# Fitting a nanobody to a C-type lectin domain

How can a binder cover exposed aromatic and aliphatic side chains while also satisfying the backbone groups and charges among them? That is the problem posed by this site on a C-type lectin domain-containing protein from Percomorphaceae.

Target sequence: MCYDEDLVLVKENKTWEEALEHCRSLKEGNRYDLATLITPVDHNYARERAKHATTEEVWTGLRYLGDEWVWSAGEPVRYPDTPGCPGRRCGVLEKNSDSLFGVRDCGQRKNFFCYKEPDGG

Starting nanobody: EVQLVESGGGLVQPGGSLTLSCAASGFTYEIINDAWYRQAPGKKRELVAGIASGGRTYYDDSVKGRFTISRDNAKNSVYLQMNSLRAEDTAVYYCARIVIDYRDKGHYVWGQGTLVTVSS

The predicted pose of the binder on its target:
């Protein structure tokens, strides 16, 4: 693929929140976030890159916010814990599966994808 | 098992309008989003519009301002209102749903497609 330089695999094991902070701390005038994978082409592209991951699954920007699934790219960094809410649900790319994604507890530690966000809408 | 059936395609003149419908039936897993894709002859299937389970919508740049996706949960249906149609909108339009199954894995469910032809 000719356009893979904007997708960065980070081979550090972090929780989803730590991974989000890592991606957003990649400065130098660029806006990075956890990767948004919408189309089957995006998923296949990321899965090929994920072959280099040191974990079986790689965090993406997919997250459940109590009443809906969202991509992190359009949201503030801060996400307060909800008292009495068991298990946070976040999306992974599974490198050895034909599924589009898996759902895991956000507190697990995994490699992750950062993606350079396009400038403004 | 979820099944999706599209309807509403047909022949329309440039500048015209059509409403595509997608009726869902069958066993329901947790729904992530519904979307419309299209495939023109000799081209790859491309995303047109999507609507998340919480109602957030997104559109391909080529259709912003002209197409509107909506969902009616009571009718278990998803719609694509297409206005100001152009010849380049000619394609087979597919309804798609992303669900999470009992194994916590995401999958597409696809409809059979409905043909939209924009021609004089």
């Amino acid at each position: 693929m000719c356009y893979d330089e904007d997708l960065v695999l980070v081979k550090e094991n972090k929780t989803w929140e730590e991974a989000l902070e890592h991606c957003r701390s990649l400065k130098e005038g660029n806006r990075y976030d956890l990767a948004t994978l919408i189309t089957p082409v995006d998923h296949n592209y990321a899965r090929e890159r994920a072959k280099h991951a040191t974990t079986e699954e790689v965090w993406t920007g997919l997250r459940y916010l109590g009443d809906e699934w969202v991509w992190s790219a359009g949201e503030p960094v801060r996400y307060p814990d909800t008292p009495g809410c068991p298990g946070r649900r976040c999306g992974v790319l599974e490198k050895n599966s034909d599924s589009l994604f898996g759902v895991r507890d956000c507190g697990q530690r995994k490699n992750f994808f950062c993606y350079k966000e396009p400038d403004g809408g | 098992e979820v099944q999706l059936v599209e309807s509403g395609g047909g022949l329309v003149q440039p500048g015209g309008s059509l409403t595509l419908s997608c009726a869902a039936s069958g066993f329901t897993y947790e729904i992530i989003n519904d979307a419309w894709y299209r495939q023109a002859p000799g081209k790859k299937r491309e995303l047109v519009a999507g609507i998340a389970s919480g109602g957030r919508t997104y559109y391909d740049d080529s259709v912003k301002g002209r197409f509107t996706i909506s969902r009616d949960n009571a009718k278990n249906s998803v719609y694509l209102q297409m206005n100001s149609l152009r010849a380049e909108d000619t394609a087979v339009y597919y309804c798609a749903r992303i669900v999470i199954d009992y194994r916590d894995k995401g999958h597409y469910v696809w409809g059979q497609g409905t043909l939209v032809t924009v021609s004089s």

Every structure and binding effect described here is computed, not measured. Numbering runs sequentially along each chain, without an antibody scheme. Each design is made from the baseline, the best design so far.

## Design 1

Problem: How does the K105E, Y108F variant bind compared with the baseline?

Solution: Predicted binding is about the same, so the baseline stays. In CDR3, Glu105 replaces a salt bridge to target Glu94 with a like-charge encounter, but hydrogen-bonds to target Ser99. Phe108 loses the hydrogen bond to target Ile38's backbone while still resting against target Pro40 and Leu100.

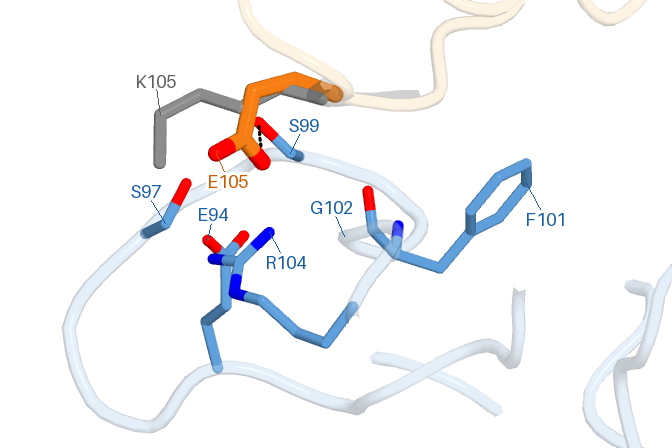
K105E near target Glu94, Ser99 and Arg104, with the old side chain gray, the new one orange and target residues blue. Dashes in these pictures mark polar contacts in a single prediction; the text counts only contacts that most of the models share.

## Design 2

Problem: What happens to binding with G54N and I100W?

Solution: It is predicted to decrease, and no reliable pose emerges. In the baseline, CDR2's Gly54 grazes target Glu68, and CDR3's Ile100 nestles against target Trp69, Phe101 and Val103. Tryptophan may be too bulky there, though neither mutation is tested alone.

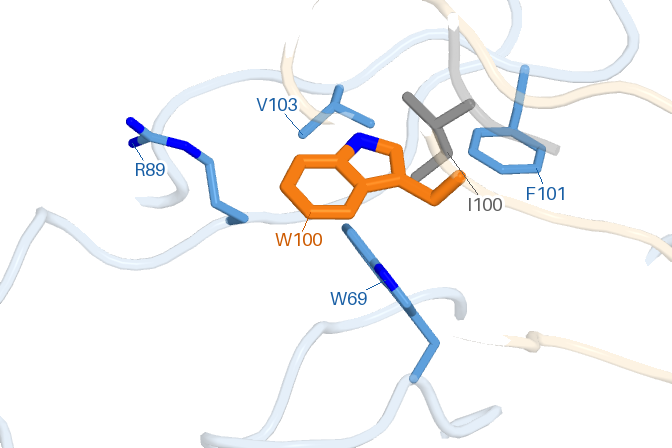
I100W beside target Trp69, Phe101 and Val103.

## Design 3

Problem: Following I100V and G106A, how does the binder compare with the baseline?

Solution: It is modelled to bind worse, with its placement uncertain. CDR3's Gly106 ordinarily makes backbone-to-backbone hydrogen bonds with target Leu100 and Phe101. An added methyl could obstruct that close approach, although shortening binder Ile100 confounds the comparison.

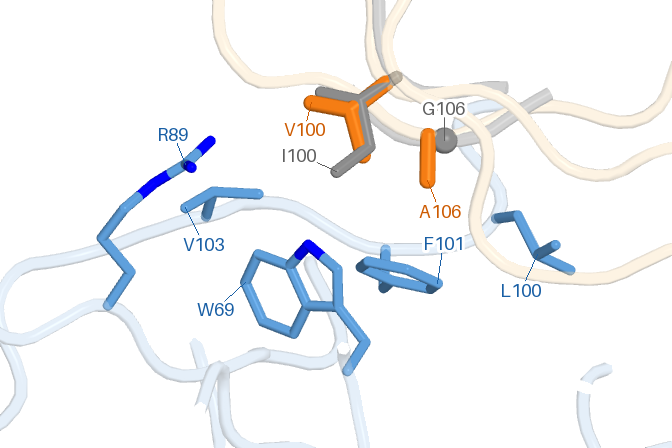
G106A and I100V near target Trp69, Leu100, Phe101 and Val103.

## Design 4

Problem: True or false: with Y58T and G106E, the nanobody binds as well as the baseline.

Solution: False; it is predicted to bind less well and has no dependable pose. CDR2's Tyr58 only brushes target Ile38, so the likelier cause is a charged side chain crowding the backbone pairing at binder position 106.

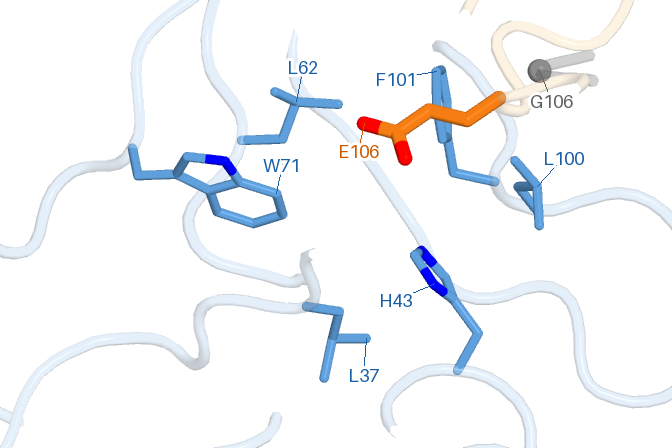
G106E, laid onto the baseline pose, near target Leu62, Trp71, Leu100 and Phe101.

## Design 5

Problem: Would D104Y be a gain or a loss for binding?

Solution: A predicted loss. CDR3's Asp104 lies against target Val103 and pairs with its backbone, whereas the variant cannot be placed reliably. A small acidic residue may suit this spot, near target Arg89, better than a large ring.

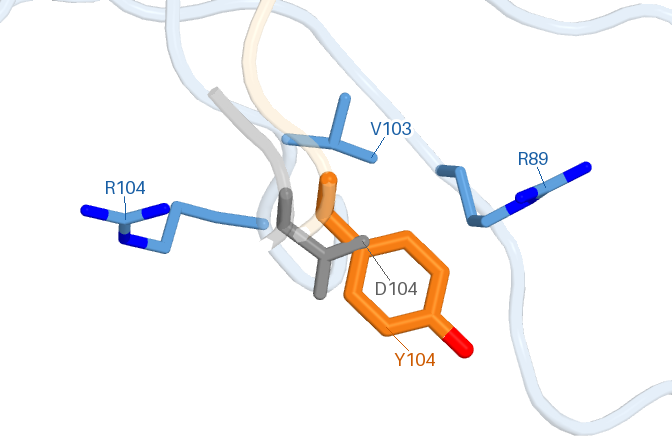
D104Y beside target Arg89, Val103 and Arg104.

## Design 6

Problem: What impact do G106M and H107N have on binding strength?

Solution: Computed binding strength decreases, leaving the pose unresolved. The mutations replace the backbone-pairing glycine and its CDR3 neighbor His107, which touches target Ser99. Alanine, glutamate and methionine at binder position 106 all accompany losses, suggesting little room, though none is tested alone.

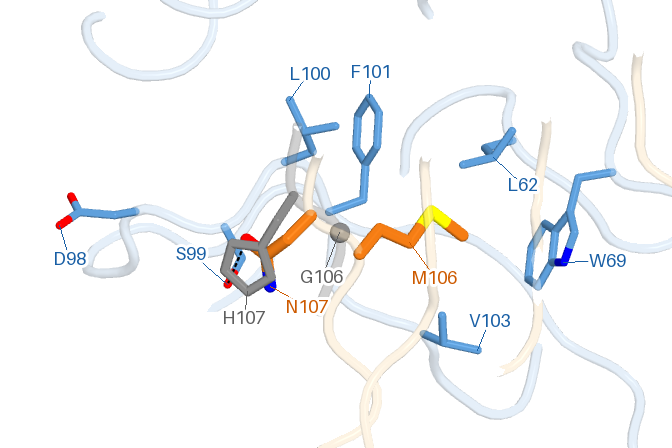
G106M and H107N near target Ser99, Leu100 and Phe101.

## Design 7

Problem: How does the I98M, I100V variant bind compared with the baseline?

Solution: It is predicted to bind more tightly and becomes the baseline. In CDR3, Met98 keeps contact with target Phe101 but leaves Leu100, while Val100 retains target Trp69, Phe101 and Val103.

Elsewhere, binder Ile32 reaches target Leu62, and binder Ser53 and Arg56 hydrogen-bond to the backbones of target Trp69 and Ala73, respectively. Binder His107 leaves target Ser99. Flexible methionine and smaller valine may together let the other loops settle closer.

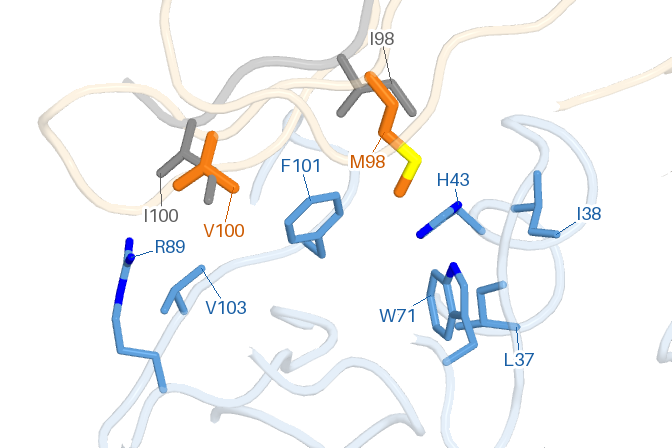
I98M and I100V near target Ile38, Trp71, Phe101 and Val103.

## Design 8

Problem: If Y108D is introduced, what happens to binding?

Solution: Predicted binding falls sharply, and no trustworthy pose remains. Binder Tyr108 covers target Thr39, Pro40 and Leu100 and hydrogen-bonds to target Ile38's backbone. Aspartate probably forfeits that cover while bringing charge to a largely nonpolar patch. The earlier tolerance of phenylalanine suggests the ring matters more than its hydroxyl.

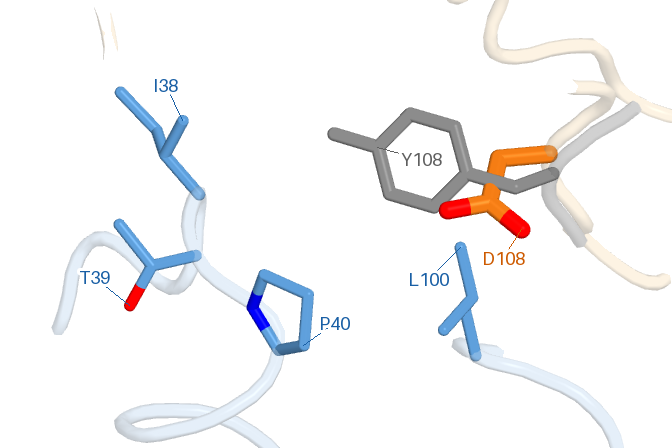
Y108D beside target Ile38, Thr39, Pro40 and Leu100.

## Design 9

Problem: Is S53G a gain or a loss for binding?

Solution: A predicted gain, and it is carried forward. CDR2's Ser53 hydrogen-bonds to the backbone of target Trp69; Gly53 does so through its own backbone. Removing the side chain may let the main chains meet more closely, even though binder Val100 loses contact with target Val103.

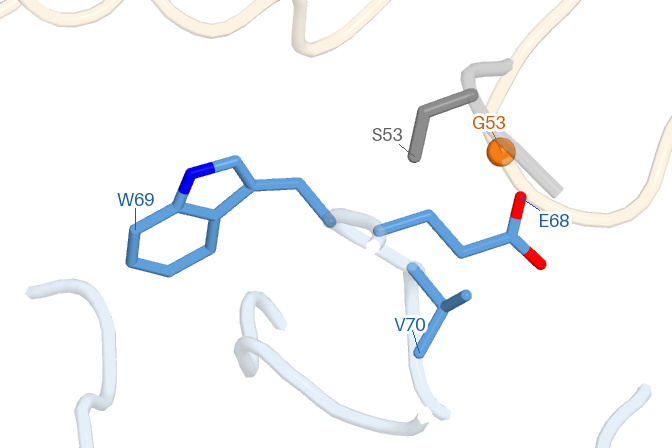
S53G near target Glu68, Trp69 and Val70, with the old binder laid onto the new pose.

## Design 10

Problem: True or false: with M98R, the nanobody binds as well as the baseline.

Solution: False; it is expected to bind far less well, and its pose is uncertain. Binder Met98 now rests against target Ile38 and Phe101. Arginine is also long and flexible, but burying its charge between those hydrophobic groups is probably costly.

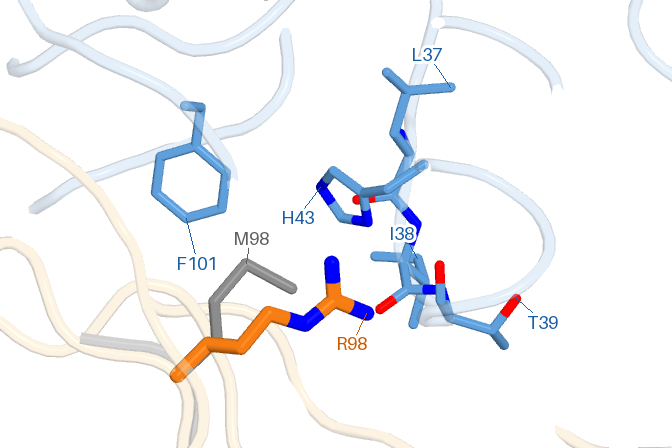
M98R, laid onto the baseline pose, near target Ile38, His43 and Phe101.

## Design 11

Problem: Would G53N with K105E be a gain or a loss?

Solution: A large predicted loss. Binder Asn53 gives up the backbone bond to target Trp69, only skimming it and Glu68. Binder Glu105 trades a salt bridge with target Glu94 for one with target Arg104 and hydrogen-bonds to target Ser99, but remains near Glu94's negative charge. Because K105E is tolerated in design 1, asparagine is the likelier cause.

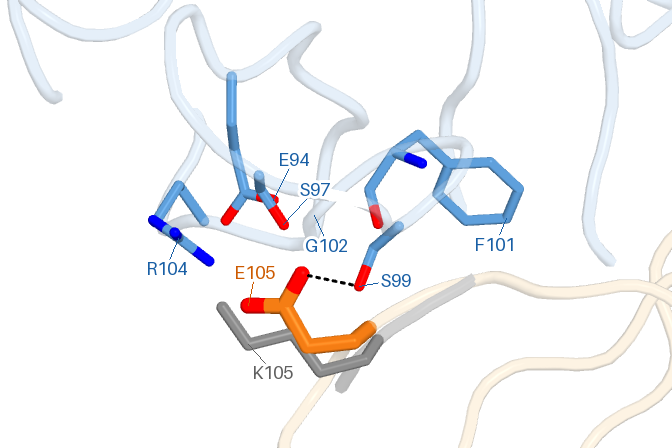
K105E among target Glu94, Ser99 and Arg104.

## Design 12

Problem: How do I32Q and D104G affect binding strength?

Solution: Modelled strength drops steeply. CDR1's Ile32 fits against target Leu62, Trp69, Trp71 and Phe101, whereas polar Gln32 scarcely reaches Trp69. Binder Gly104 keeps the backbone bond to target Val103 but loses aspartate's packing there and the salt bridge it now makes with target Arg89. Binder Tyr37 also leaves target Pro40. Either mutation could be responsible.

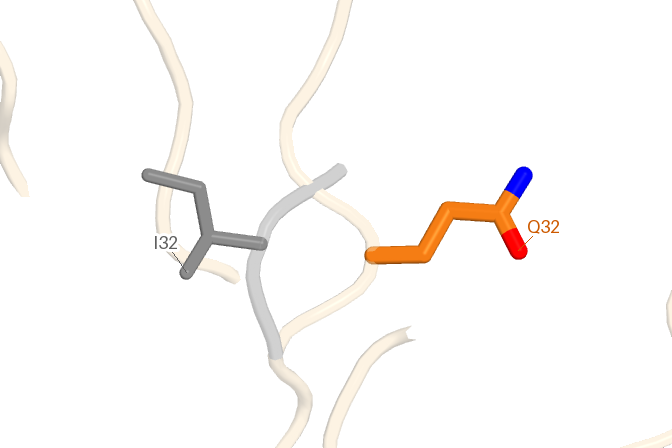
I32Q, with the old binder laid onto the new pose and no target residue close enough to draw.

## Design 13

Problem: How does the N33L, Y58F variant bind compared with the baseline?

Solution: It is predicted to bind far more tightly and becomes the baseline. In CDR1, Asn33 hardly meets target Ile38 and Trp71, while Leu33 sits against Ile38. The ring at binder position 58 switches from target Ile38 to Trp71, and binder Val100 regains target Val103. Together, the two less polar side chains plausibly cover this hydrophobic patch better.

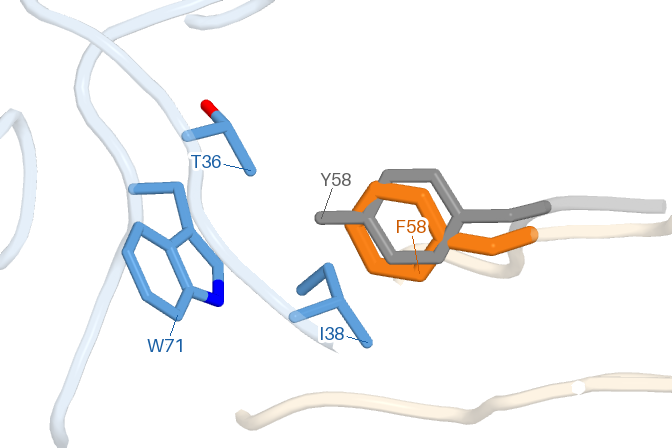
Y58F beside target Thr36, Ile38 and Trp71.

## Design 14

Problem: What happens to binding with M98F and K105T?

Solution: Predicted binding decreases greatly, with no credible pose. A rigid ring may not fit where binder Met98 meets target Ile38, Trp71 and Phe101. Threonine also cannot reproduce binder Lys105's salt bridge to target Glu94, although design 1 tolerates losing it. The two effects are not separated.

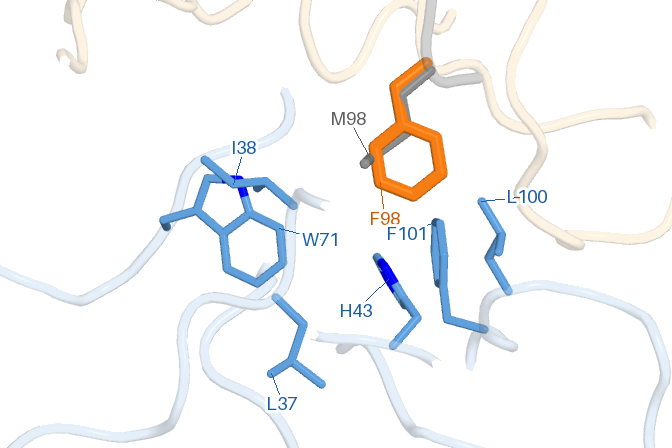
M98F among target Ile38, Trp71 and Phe101.

## Design 15

Problem: Following I31L and R56W, how does the binder compare with the baseline?

Solution: It is expected to bind comparably, so neither mutation is kept. CDR1's residue 31 only grazes target Trp69 either way. CDR2's Trp56 exchanges arginine's hydrogen bond to target Ala73's backbone for packing against target Thr36, Trp71, Ala73 and Gly74. In the framework, Leu47 gains target Ile38 while Tyr37 loses target Pro40. These trades may cancel.

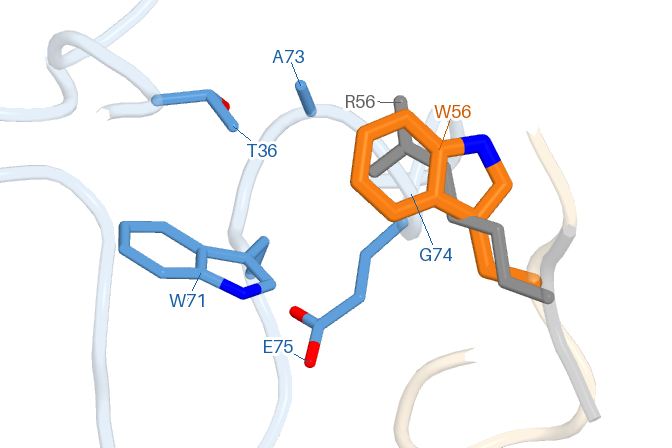
R56W near target Thr36, Trp71, Ala73 and Gly74.

## What does this target want from a binder?

The best overall is design 13, which carries N33L, S53G, Y58F, I98M and I100V. It is predicted to bind far better than the start, with a confidently modelled interface.

Final sequence: EVQLVESGGGLVQPGGSLTLSCAASGFTYEIILDAWYRQAPGKKRELVAGIAGGGRTFYDDSVKGRFTISRDNAKNSVYLQMNSLRAEDTAVYYCARMVVDYRDKGHYVWGQGTLVTVSS

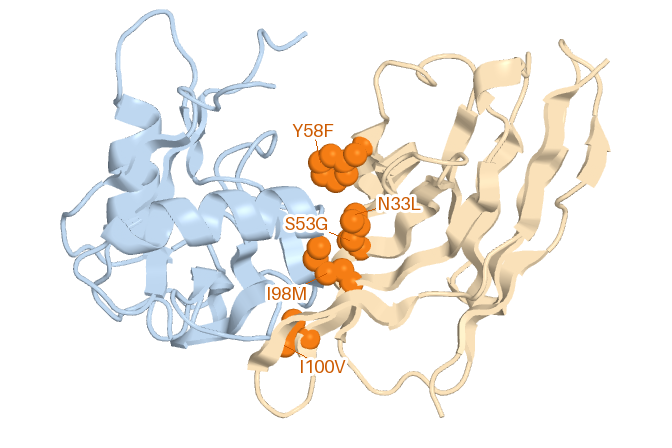
The final complex, with the target pale blue, the binder pale orange and side chains that differ from the start as orange spheres.

The predictions favor hydrophobic cover for target Ile38, Trp69, Trp71 and Phe101, supplied by binder Ile32, Leu33, Phe58, Met98 and Val100. They also favor an aromatic ring at binder position 108, over target Pro40 and Leu100.

Glycine suits binder positions 53 and 106, where the backbones pair, and binder Asp104 complements target Arg89. Binder positions 31, 56 and 105 appear more accommodating, though each changes only alongside another mutation.

On the binder, the predictions most clearly discourage arginine at 98, aspartate at 108 and tyrosine at 104. Paired mutations also suggest avoiding large rings at 98 and 100, a polar residue at 32, and added bulk at either glycine.